Mutating a minibinder against chemotaxis protein CheW

The target was chemotaxis protein CheW from Alteromonadales.

Target sequence: MISELNLQQQKGVKQFLTFIMADEEYGVDILTVQEIRSWEEITVLPNAPEFVKGVINLRGTIVPIIDLRLRFGLPSIEYGPLTVVIVVKIEFEQDSKIIGITVDAVSEVYSISEQDAKAVPSISETNNDDYVAGLVNVGEKMVALIDLQKTMNI

Starting binder sequence: SVMEKVREFNAVIRLGHELHRQGKGTKKVRNEVLDEFNEILREFERVAYEEFLERFKREDPEAYKEVMKYQ

In silico complex, binder last:
Amino acid sequence: MISELNLQQQKGVKQFLTFIMADEEYGVDILTVQEIRSWEEITVLPNAPEFVKGVINLRGTIVPIIDLRLRFGLPSIEYGPLTVVIVVKIEFEQDSKIIGITVDAVSEVYSISEQDAKAVPSISETNNDDYVAGLVNVGEKMVALIDLQKTMNI
Amino acid sequence: SVMEKVREFNAVIRLGHELHRQGKGTKKVRNEVLDEFNEILREFERVAYEEFLERFKREDPEAYKEVMKYQ
């Protein structure tokens, strides 16, 4: 697999899987998505941060389950029938990690041109602005594209 | 094509939401819908790569020719 995606990088167009958390729409590059699954009972990790809900066994790989609402300081609601776990692979300089992200619902897959993505405004706010790589208008709604590396770099 | 896969993803997502709205979203049905999504996902990387190669060949045929010599 071409993990760097350098030769596969399209000029200006990427596909994003979007989803809902706390009534806002977020997105990740669909090429980072390994699979999606229904929400499952998890095995709780002792002494884990509150936003680490536990783990699942995915074909022999132990995958931690992260609640991004708690990571971002958003209102937390109970998991429902539309709750999905999005399994993503995150590349770091020396390694990669596979994690599951719980989301309230999957929304859509969009093709997004780099010209449509705007930088996050400089706001005197918390670290949450650092977790968003860009903002995109899709139709009449705003989608916040997540920087998975910064989101999980702790 | 990439656009065909985008439409396939969205058809499956809409089907899942519609079945839930109709009260037909049992655990088995939800899992079948997600399995279909995952089938599309497994093919998507290949489709996106093929489209990249076609664009590469069109936009820089000499570089394409050099790269493909090693296939």
């Amino acid at each position: 697999m071409i993990s760097e995606l350098n030769l596969q990088q399209q000029k200006g167009v990427k596909q994003f899987l979007t989803f809902i958390m706390a009534d806002e729409e977020y997105g990740v590059d669909i090429l980072t998505v390994q699979e999606i699954r229904s929400w499952e009972e998890i095995t709780v990790l002792p002494n884990a941060p509150e936003f680490v809900k536990g783990v699942i066994n995915l074909r022999g790989t132990i995958v931690p389950i992260i609640d991004l609402r708690l990571r971002f300081g958003l209102p937390s609601i109970e998991y429902g029938p539309l709750t999905v776990v999005i399994v993503v692979k995150i590349e770091f300089e020396q390694d990669s990690k596979i994690i599951g992200i719980t989301v309230d619902a999957v929304s859509e897959v969009y093709s997004i041109s780099e010209q449509d993505a705007k930088a996050v405004p400089s706001i005197s706010e918390t670290n949450n602005d650092d977790y968003v790589a860009g903002l995109v208008n899709v139709g009449e709604k705003m989608v916040a594209l997540i920087d998975l590396q910064k989101t999980m770099n702790i | 094509s990439v656009m065909e896969k985008v439409r396939e993803f969205n058809a499956v997502i809409r089907l899942g939401h519609e079945l839930h709205r109709q009260g037909k979203g049992t655990k088995k049905v939800r899992n079948e819908v997600l399995d279909e999504f995952n089938e599309i996902l497994r093919e998507f990387e290949r489709v996106a790569y093929e489209e990249f190669l076609e664009r590469f060949k069109r936009e820089d045929p000499e570089a394409y020719k050099e790269v493909m010599k090693y296939q």

All the structures and binding effects described here were predicted by computer, and none was measured.

We began with N10M+E45V. In the binder's first helix, N10 lay against target E108 and hydrogen-bonded to the backbone of target V109, while E45, in the second helix, touched target L31. The pair scored below the start, which remained the working design. The variant could not be placed reliably on the target. Methionine cannot reproduce an amide's hydrogen bonding, a plausible cost, though the valine may also have contributed.

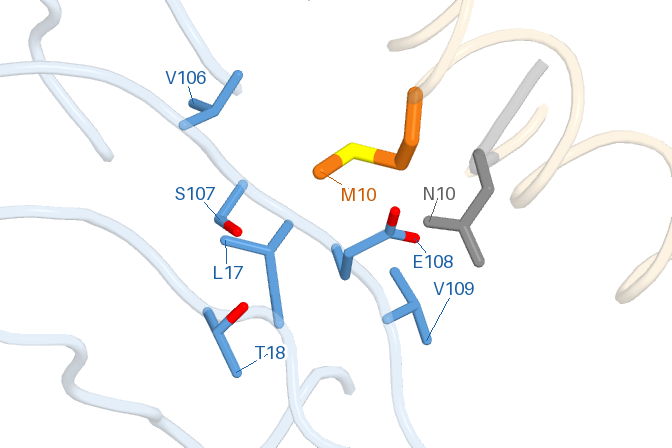
N10M near target E108 and V109, with the old side chain in gray, the new one in orange and target residues in blue. These views use one predicted model apiece and draw its polar contacts as dashes; the text follows the consensus of the predictions, so the two can differ.

Round two, I13N+L34V, again changed both helices. Binder I13 rested on target V106 and E108, and binder L34 lay across the target strand at I36, R37 and S38. The predicted effect was strongly negative, and no trustworthy bound structure emerged. Making one hydrophobic side chain polar while shortening another probably weakened the packing, but their shares could not be separated.

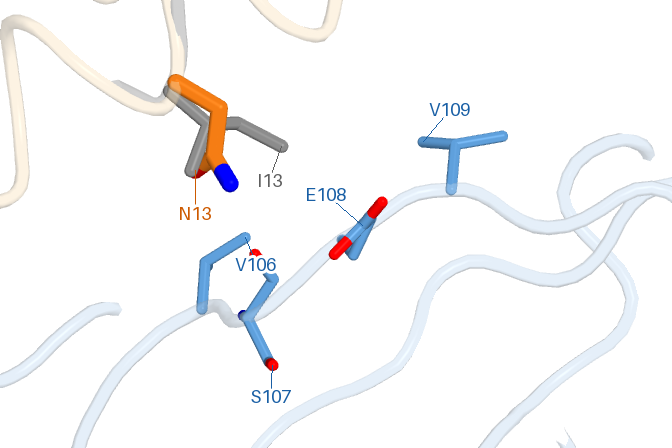
I13N, overlaid on the earlier design's pose, beside target V106 and E108.

Next came N31Y, at a second-helix asparagine that hydrogen-bonded to target S38. This mutation was expected to hurt. The binder's placement became uncertain, so we could only suspect that a bulky ring fitted poorly where a small amide had met the serine.

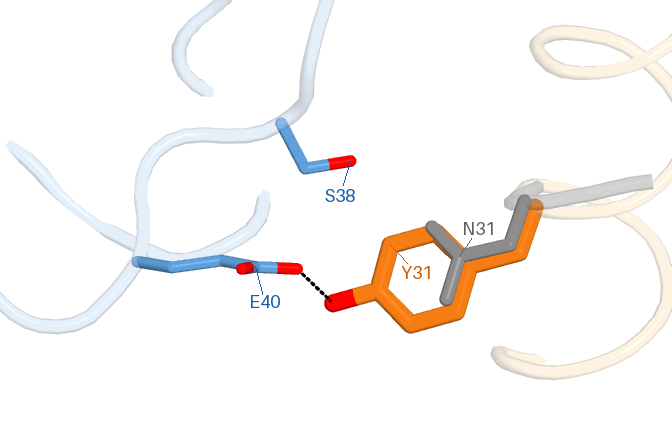
N31Y with target S38 and E40.

In round four we had N38G+E45L, both in the second helix. Binder N38 touched target E35 and hydrogen-bonded to the backbone of target I36, and binder E45 met target L31. The variant scored far below the working design and had no dependable pose. Glycine offers no side chain to bond with a strand and tends to loosen a helix, which made it the likelier culprit, although it was not tested alone.

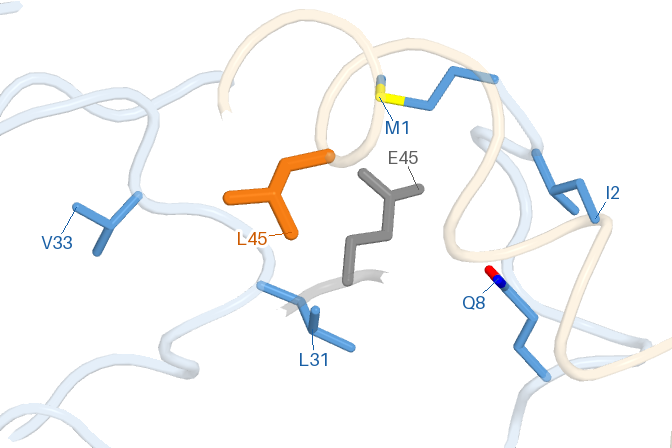
E45L, superimposed on the earlier design's pose, near target L31 and V33.

Round five tried G25L in the loop between the binder's helices, where the glycine had no lasting contact with the target. The predicted effect was large and positive, and this became the working design. The leucine settled against target P81. Elsewhere, binder H17 reached target L82, and binder R30 gained a hydrogen bond to target S38 and a salt bridge to target E40. Binder N31 lost its bond to that serine, and binder E45 eased away from target L31. A hydrophobic side chain probably helped by covering the proline in the target's loop and seating this end of the binder.

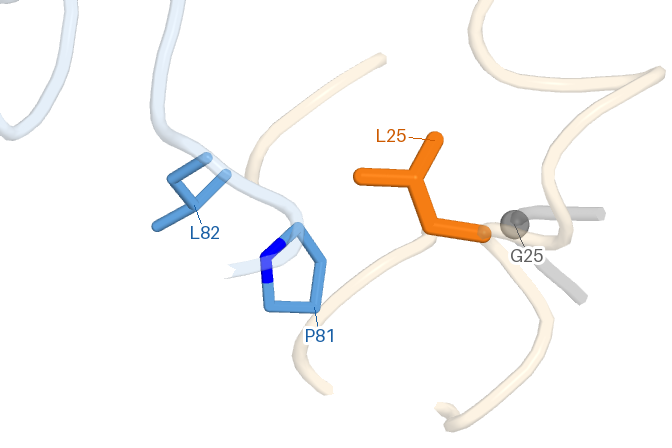
G25L beside target P81 and L82.

With L25 carried forward, round six introduced L41Q. This second-helix leucine sat among target I30, V33 and Q34. The mutation was expected to hurt badly, and the model gave no clear binding arrangement. The likely problem was a polar amide pushed onto a largely hydrophobic patch, where it would give up water for little in return.

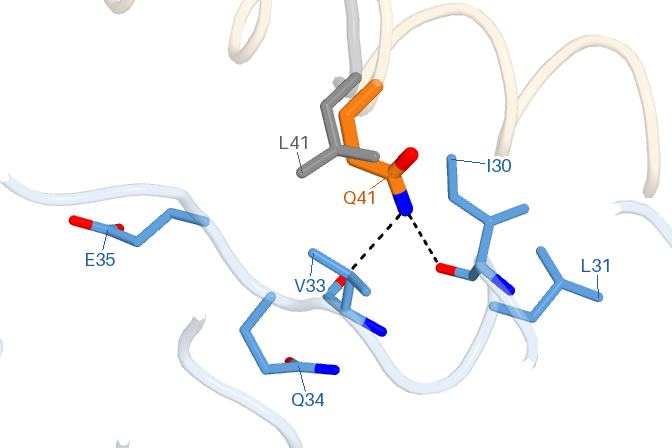
L41Q among target I30, V33 and Q34.

Round seven took us to the first helix with H20L, where the histidine leaned on target P81 and L82. The variant scored far below the working design. Yet leucine touched the same target residues, so the contacts did not explain the loss. The ring's shape or polarity may have mattered.

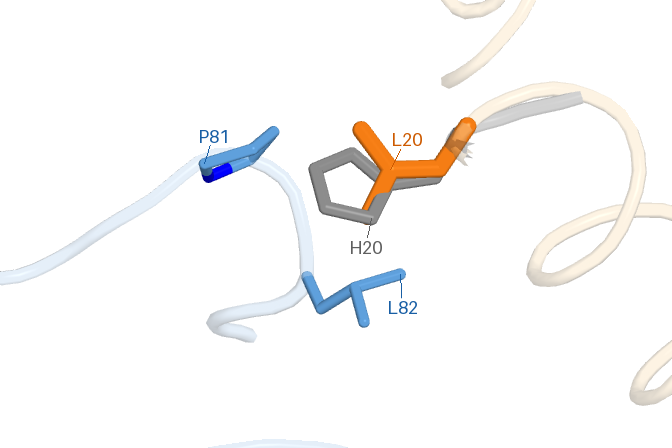
H20L next to target P81 and L82.

Round eight combined E45L+F52R in the second helix. Binder E45 now only grazed target L31 and V33, and binder F52 had no consistent partner. The predicted effect was about neutral, and neither mutation was kept. The leucine made contact with target L31, while the arginine found nothing to hold. Either both changes mattered little or they offset each other.

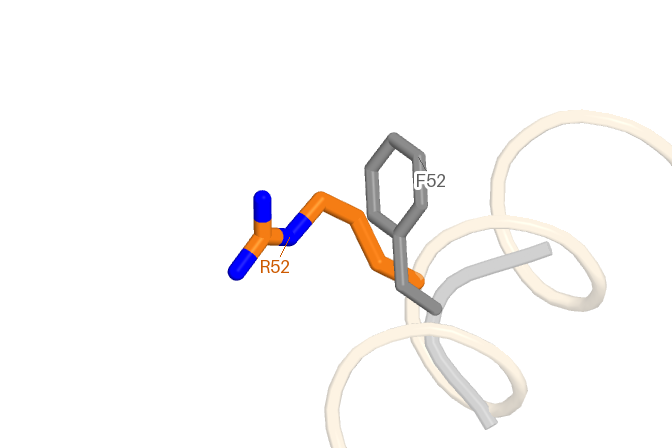
F52R, with the old binder overlaid on the new pose and no target residue near enough to draw.

Then came N31T+N38Q, in the same helix. Binder N31 only brushed target S38, whereas binder N38 still lay on target E35 and bonded to the backbone of target I36. This pair scored below the working design. The threonine made no stable contact. The glutamine kept the old interactions and added a bond to the backbone of target Q34, while binder I13 gained target S107 and binder L34 lost target I36. Perhaps the longer amide shifted the helix. An extra hydrogen bond, at any rate, did not guarantee a better design.

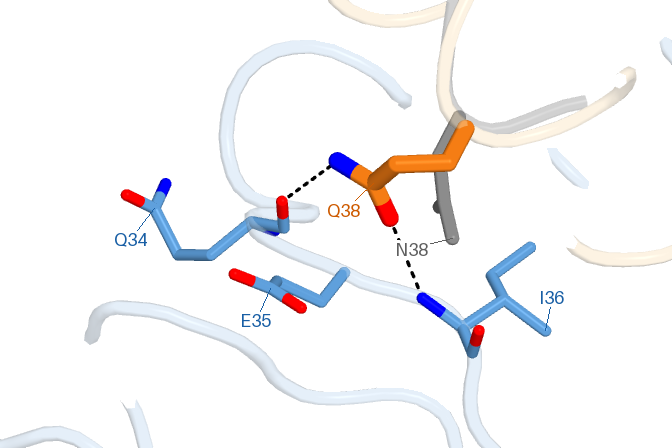
N38Q along target Q34, E35 and I36.

Round ten stayed on that helix with L34R+A48I. Binder L34 covered target I36, R37 and S38, and binder A48 sat at the fringe of target L31. The predicted effect was strongly negative, leaving no reliable complex to inspect. Arginine may have sacrificed hydrophobic packing and brought a like charge near target R37, though crowding by the isoleucine was also possible.

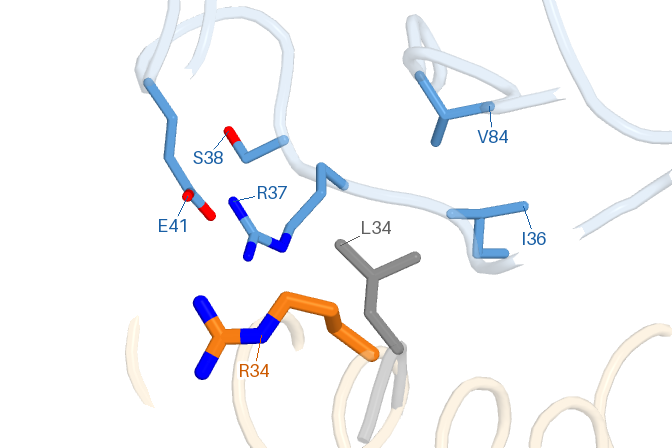
L34R, placed on the earlier design's pose, with target I36, R37 and S38.

In round eleven the mutations were E45K+F56L, both in the second helix. Binder E45 was in marginal contact with target L31 and V33, and binder F56 had no regular contact. The pair scored above the working design and replaced it. The lysine lay against target L31 and hydrogen-bonded to the backbone of target V33, while the leucine stayed out of the interface. Lysine's long carbon chain can pack while its amino group reaches a carbonyl, which suggested a reason for the gain without excluding a role for F56L.

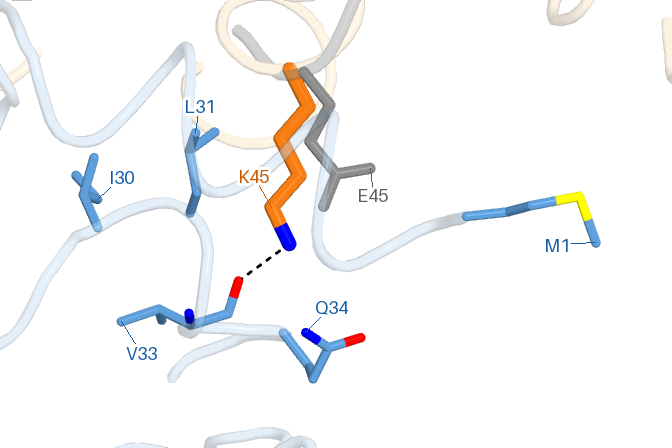
E45K near target L31 and V33.

Round twelve changed second-helix neighbors with F37L+N38T. Binder F37 touched target L17 and I36, and binder N38 met target E35 and the backbone of target I36. Together the mutations were expected to hurt greatly. Threonine preserved the asparagine's contacts, but leucine no longer reached target L17. Binder F9 picked up target L17 and I36, while farther away binder L25 left target P81 and binder R30 lost its salt bridge. The smaller leucine or the branched threonine may have altered how the whole binder sat.

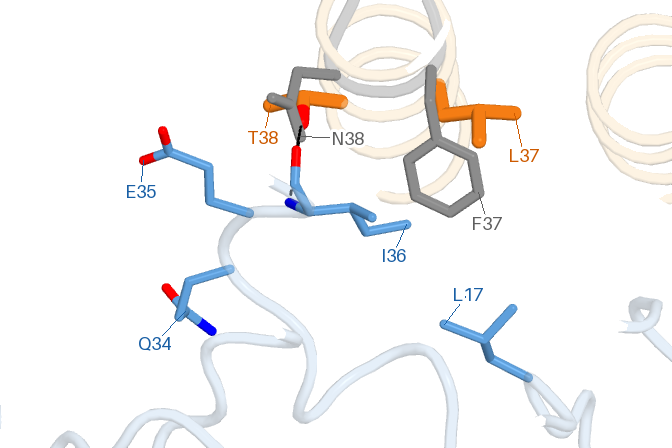
F37L and N38T with target L17, E35 and I36.

Round thirteen tested R30M+F37K, also in the second helix. Binder R30 formed a salt bridge with target E40 and touched target P81, and binder F37 rested on target L17 and I36. The variant scored about level with the working design and was not adopted. Methionine lay against target S38 and L82, the lysine had no persistent partner, and binder H20 and L25 lost target P81. New contacts from the first helix, including binder F9 on target I36 and binder R14 on target E108, may have compensated. In this combination, the ring at binder position 37 appeared dispensable.

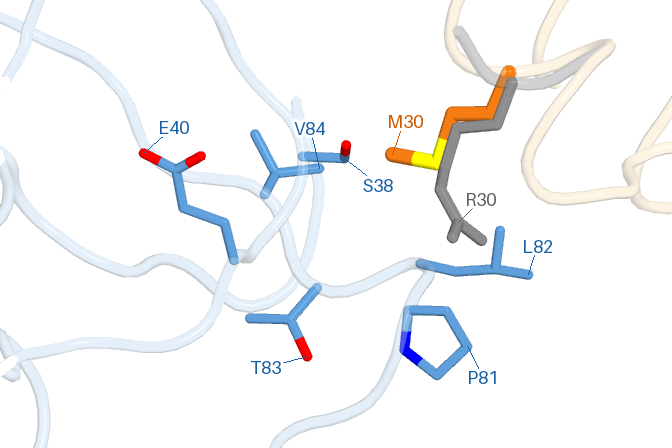
R30M beside target S38, E40, P81 and L82.

For round fourteen we had K27V+L41V. Early in the second helix, binder K27 formed a salt bridge with target E40, and farther along, binder L41 nestled against target I30, V33 and Q34. The predicted effect was large and negative. Binder V27 only skimmed target E40, and binder V41 hardly reached target V33 and Q34. Valine seemed too short for either site and had no charge to offer the glutamate, though we could not tell which loss weighed more.

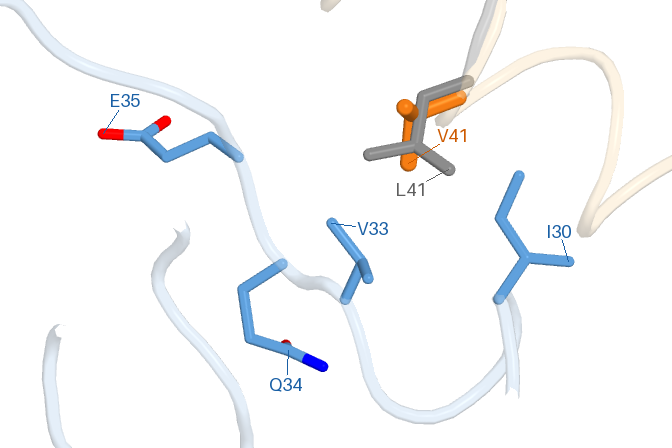
L41V with target I30, V33 and Q34.

Round fifteen made the single mutation F52I, at a second-helix position without a steady partner on the target. It scored below the working design. The isoleucine actually gained a contact with target L7, so the contacts left this result unexplained.

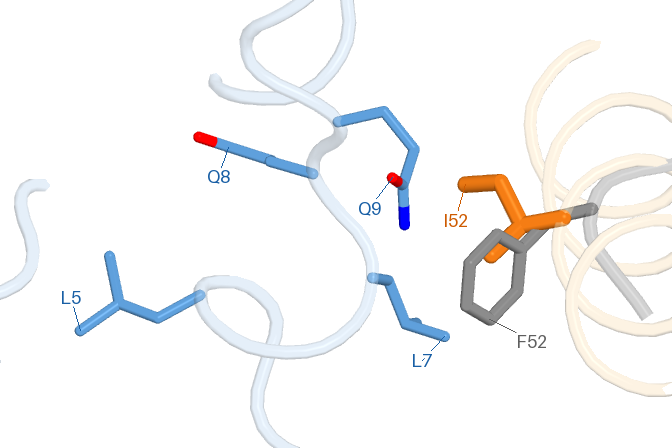
F52I near target L7 and Q8.

Round sixteen tried N38W, replacing the second-helix asparagine that touched target E35 and bonded to the backbone of target I36. This was expected to hurt severely. Tryptophan still lay against target E35, but the backbone bond was gone, and new contacts from binder I13 to target S107 and binder L34 to target V84 did not rescue the design. Variants with glycine, glutamine and threonine here had also fared worse, albeit alongside other mutations. Since the latter two kept the bond, the site seemed to favor asparagine's size and shape as well as its hydrogen bonding.

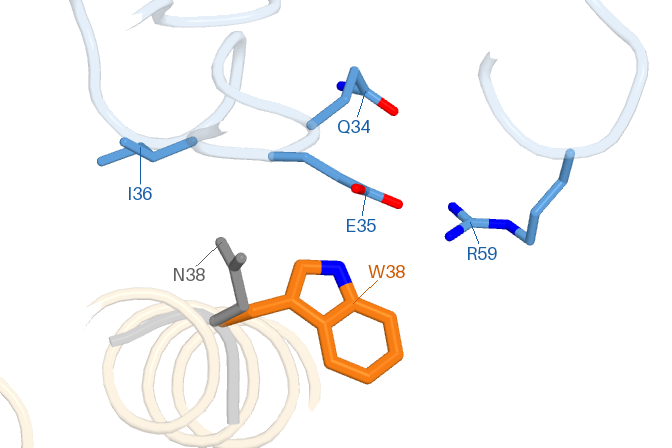
N38W alongside target Q34, E35 and I36.

Round seventeen paired F9L+R30Q. In the first helix, binder F9 touched target I30 and V109, and in the second, binder R30 met target P81 and formed its salt bridge with target E40. The predicted effect was positive, and both mutations entered the working design. Leucine retained the contact with target V109. Glutamine gave up the salt bridge, but hydrogen-bonded to target S38 and to the backbone of target L82, against which it also packed. Binder K27 gained target S38, P81 and a bond to the backbone of target W39, while binder V2, H17 and H20 lost some packing. The new hydrogen bonds plausibly outweighed those losses, although neither mutation was tested separately.

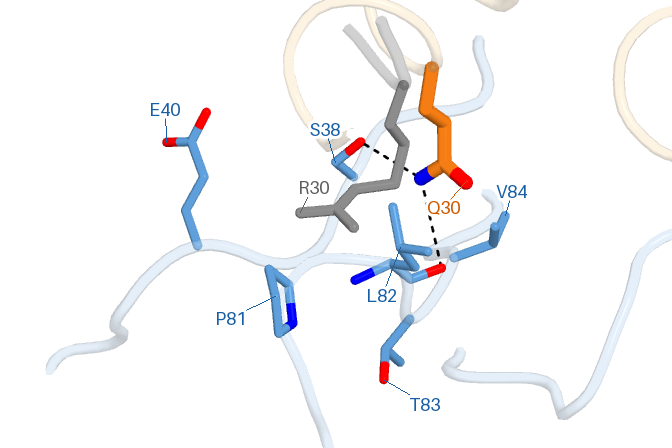
R30Q among target S38, E40, P81 and L82.

Round eighteen brought H17K+Q30W. Binder H17, in the first helix, hydrogen-bonded to the backbone of target V106, and binder Q30 linked target S38 and L82. The variant scored far below the working design. Lysine bonded to the backbone of target S107 instead, tryptophan lay on target L82 and V84 without the glutamine's hydrogen bonds, and binder K27 lost target P81. Methionine at position 30 had been tolerated without such bonds, so the tryptophan's bulk or the histidine's removal may also have mattered.

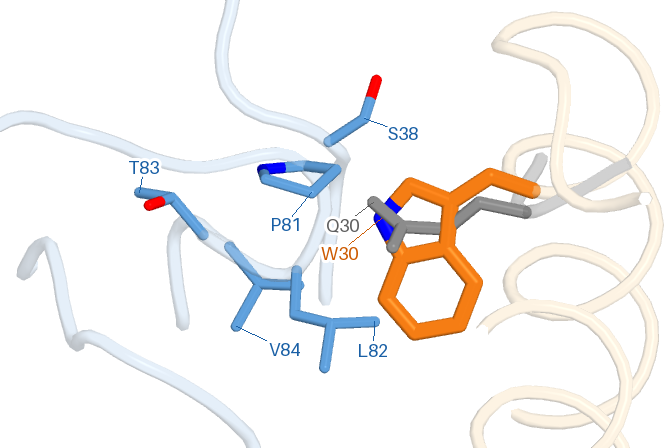
Q30W with target S38, L82 and V84.

The best design overall came from round seventeen. It carried F9L+G25L+R30Q+E45K+F56L, scored far above the start and had a confidently predicted interface.

Final binder sequence: SVMEKVRELNAVIRLGHELHRQGKLTKKVQNEVLDEFNEILREFKRVAYEEFLERLKREDPEAYKEVMKYQ

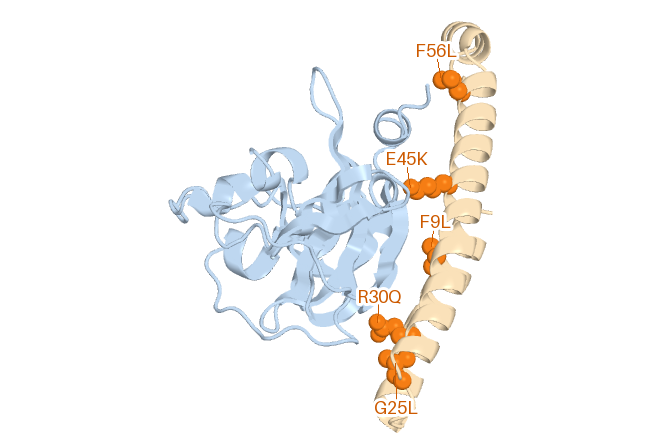
The final complex, with the target in pale blue, the binder in pale orange and the side chains that differ from the start as orange spheres.

So what did CheW want from a binder? The predictions favored hydrophobic side chains with enough reach, most clearly binder L41 on target I30 and V33, and binder L25 against the target loop at P81 and L82. Binder I13 on target V106 and E108, and binder L34 on target I36 and R37, appeared to serve similarly, though they were changed only in pairs. Binder V6 and L9 on target V109, and binder F44 on target I30 and L31, added to the modelled packing.

Around that packing, the predictions favored polar side chains sized to meet the target's backbone. Asparagine at binder position 38, bonding to target I36, had the strongest support. Binder N10, H17, Q30 and K45 reached the backbone at target V109, V106, L82 and V33, respectively. The predictions also favored keeping binder N31 near target S38 and histidine at binder position 20, although that histidine was no longer a steady contact in the final model.

They argued against a polar or shorter residue at binder position 41, large rings in place of the amides at positions 30, 31 and 38, and replacing the hydrophobic residues at 13 and 34 with polar or charged ones, with less certainty wherever mutations came together. They also cautioned against valuing a new contact for its own sake, since several variants gained one and still scored below the working design.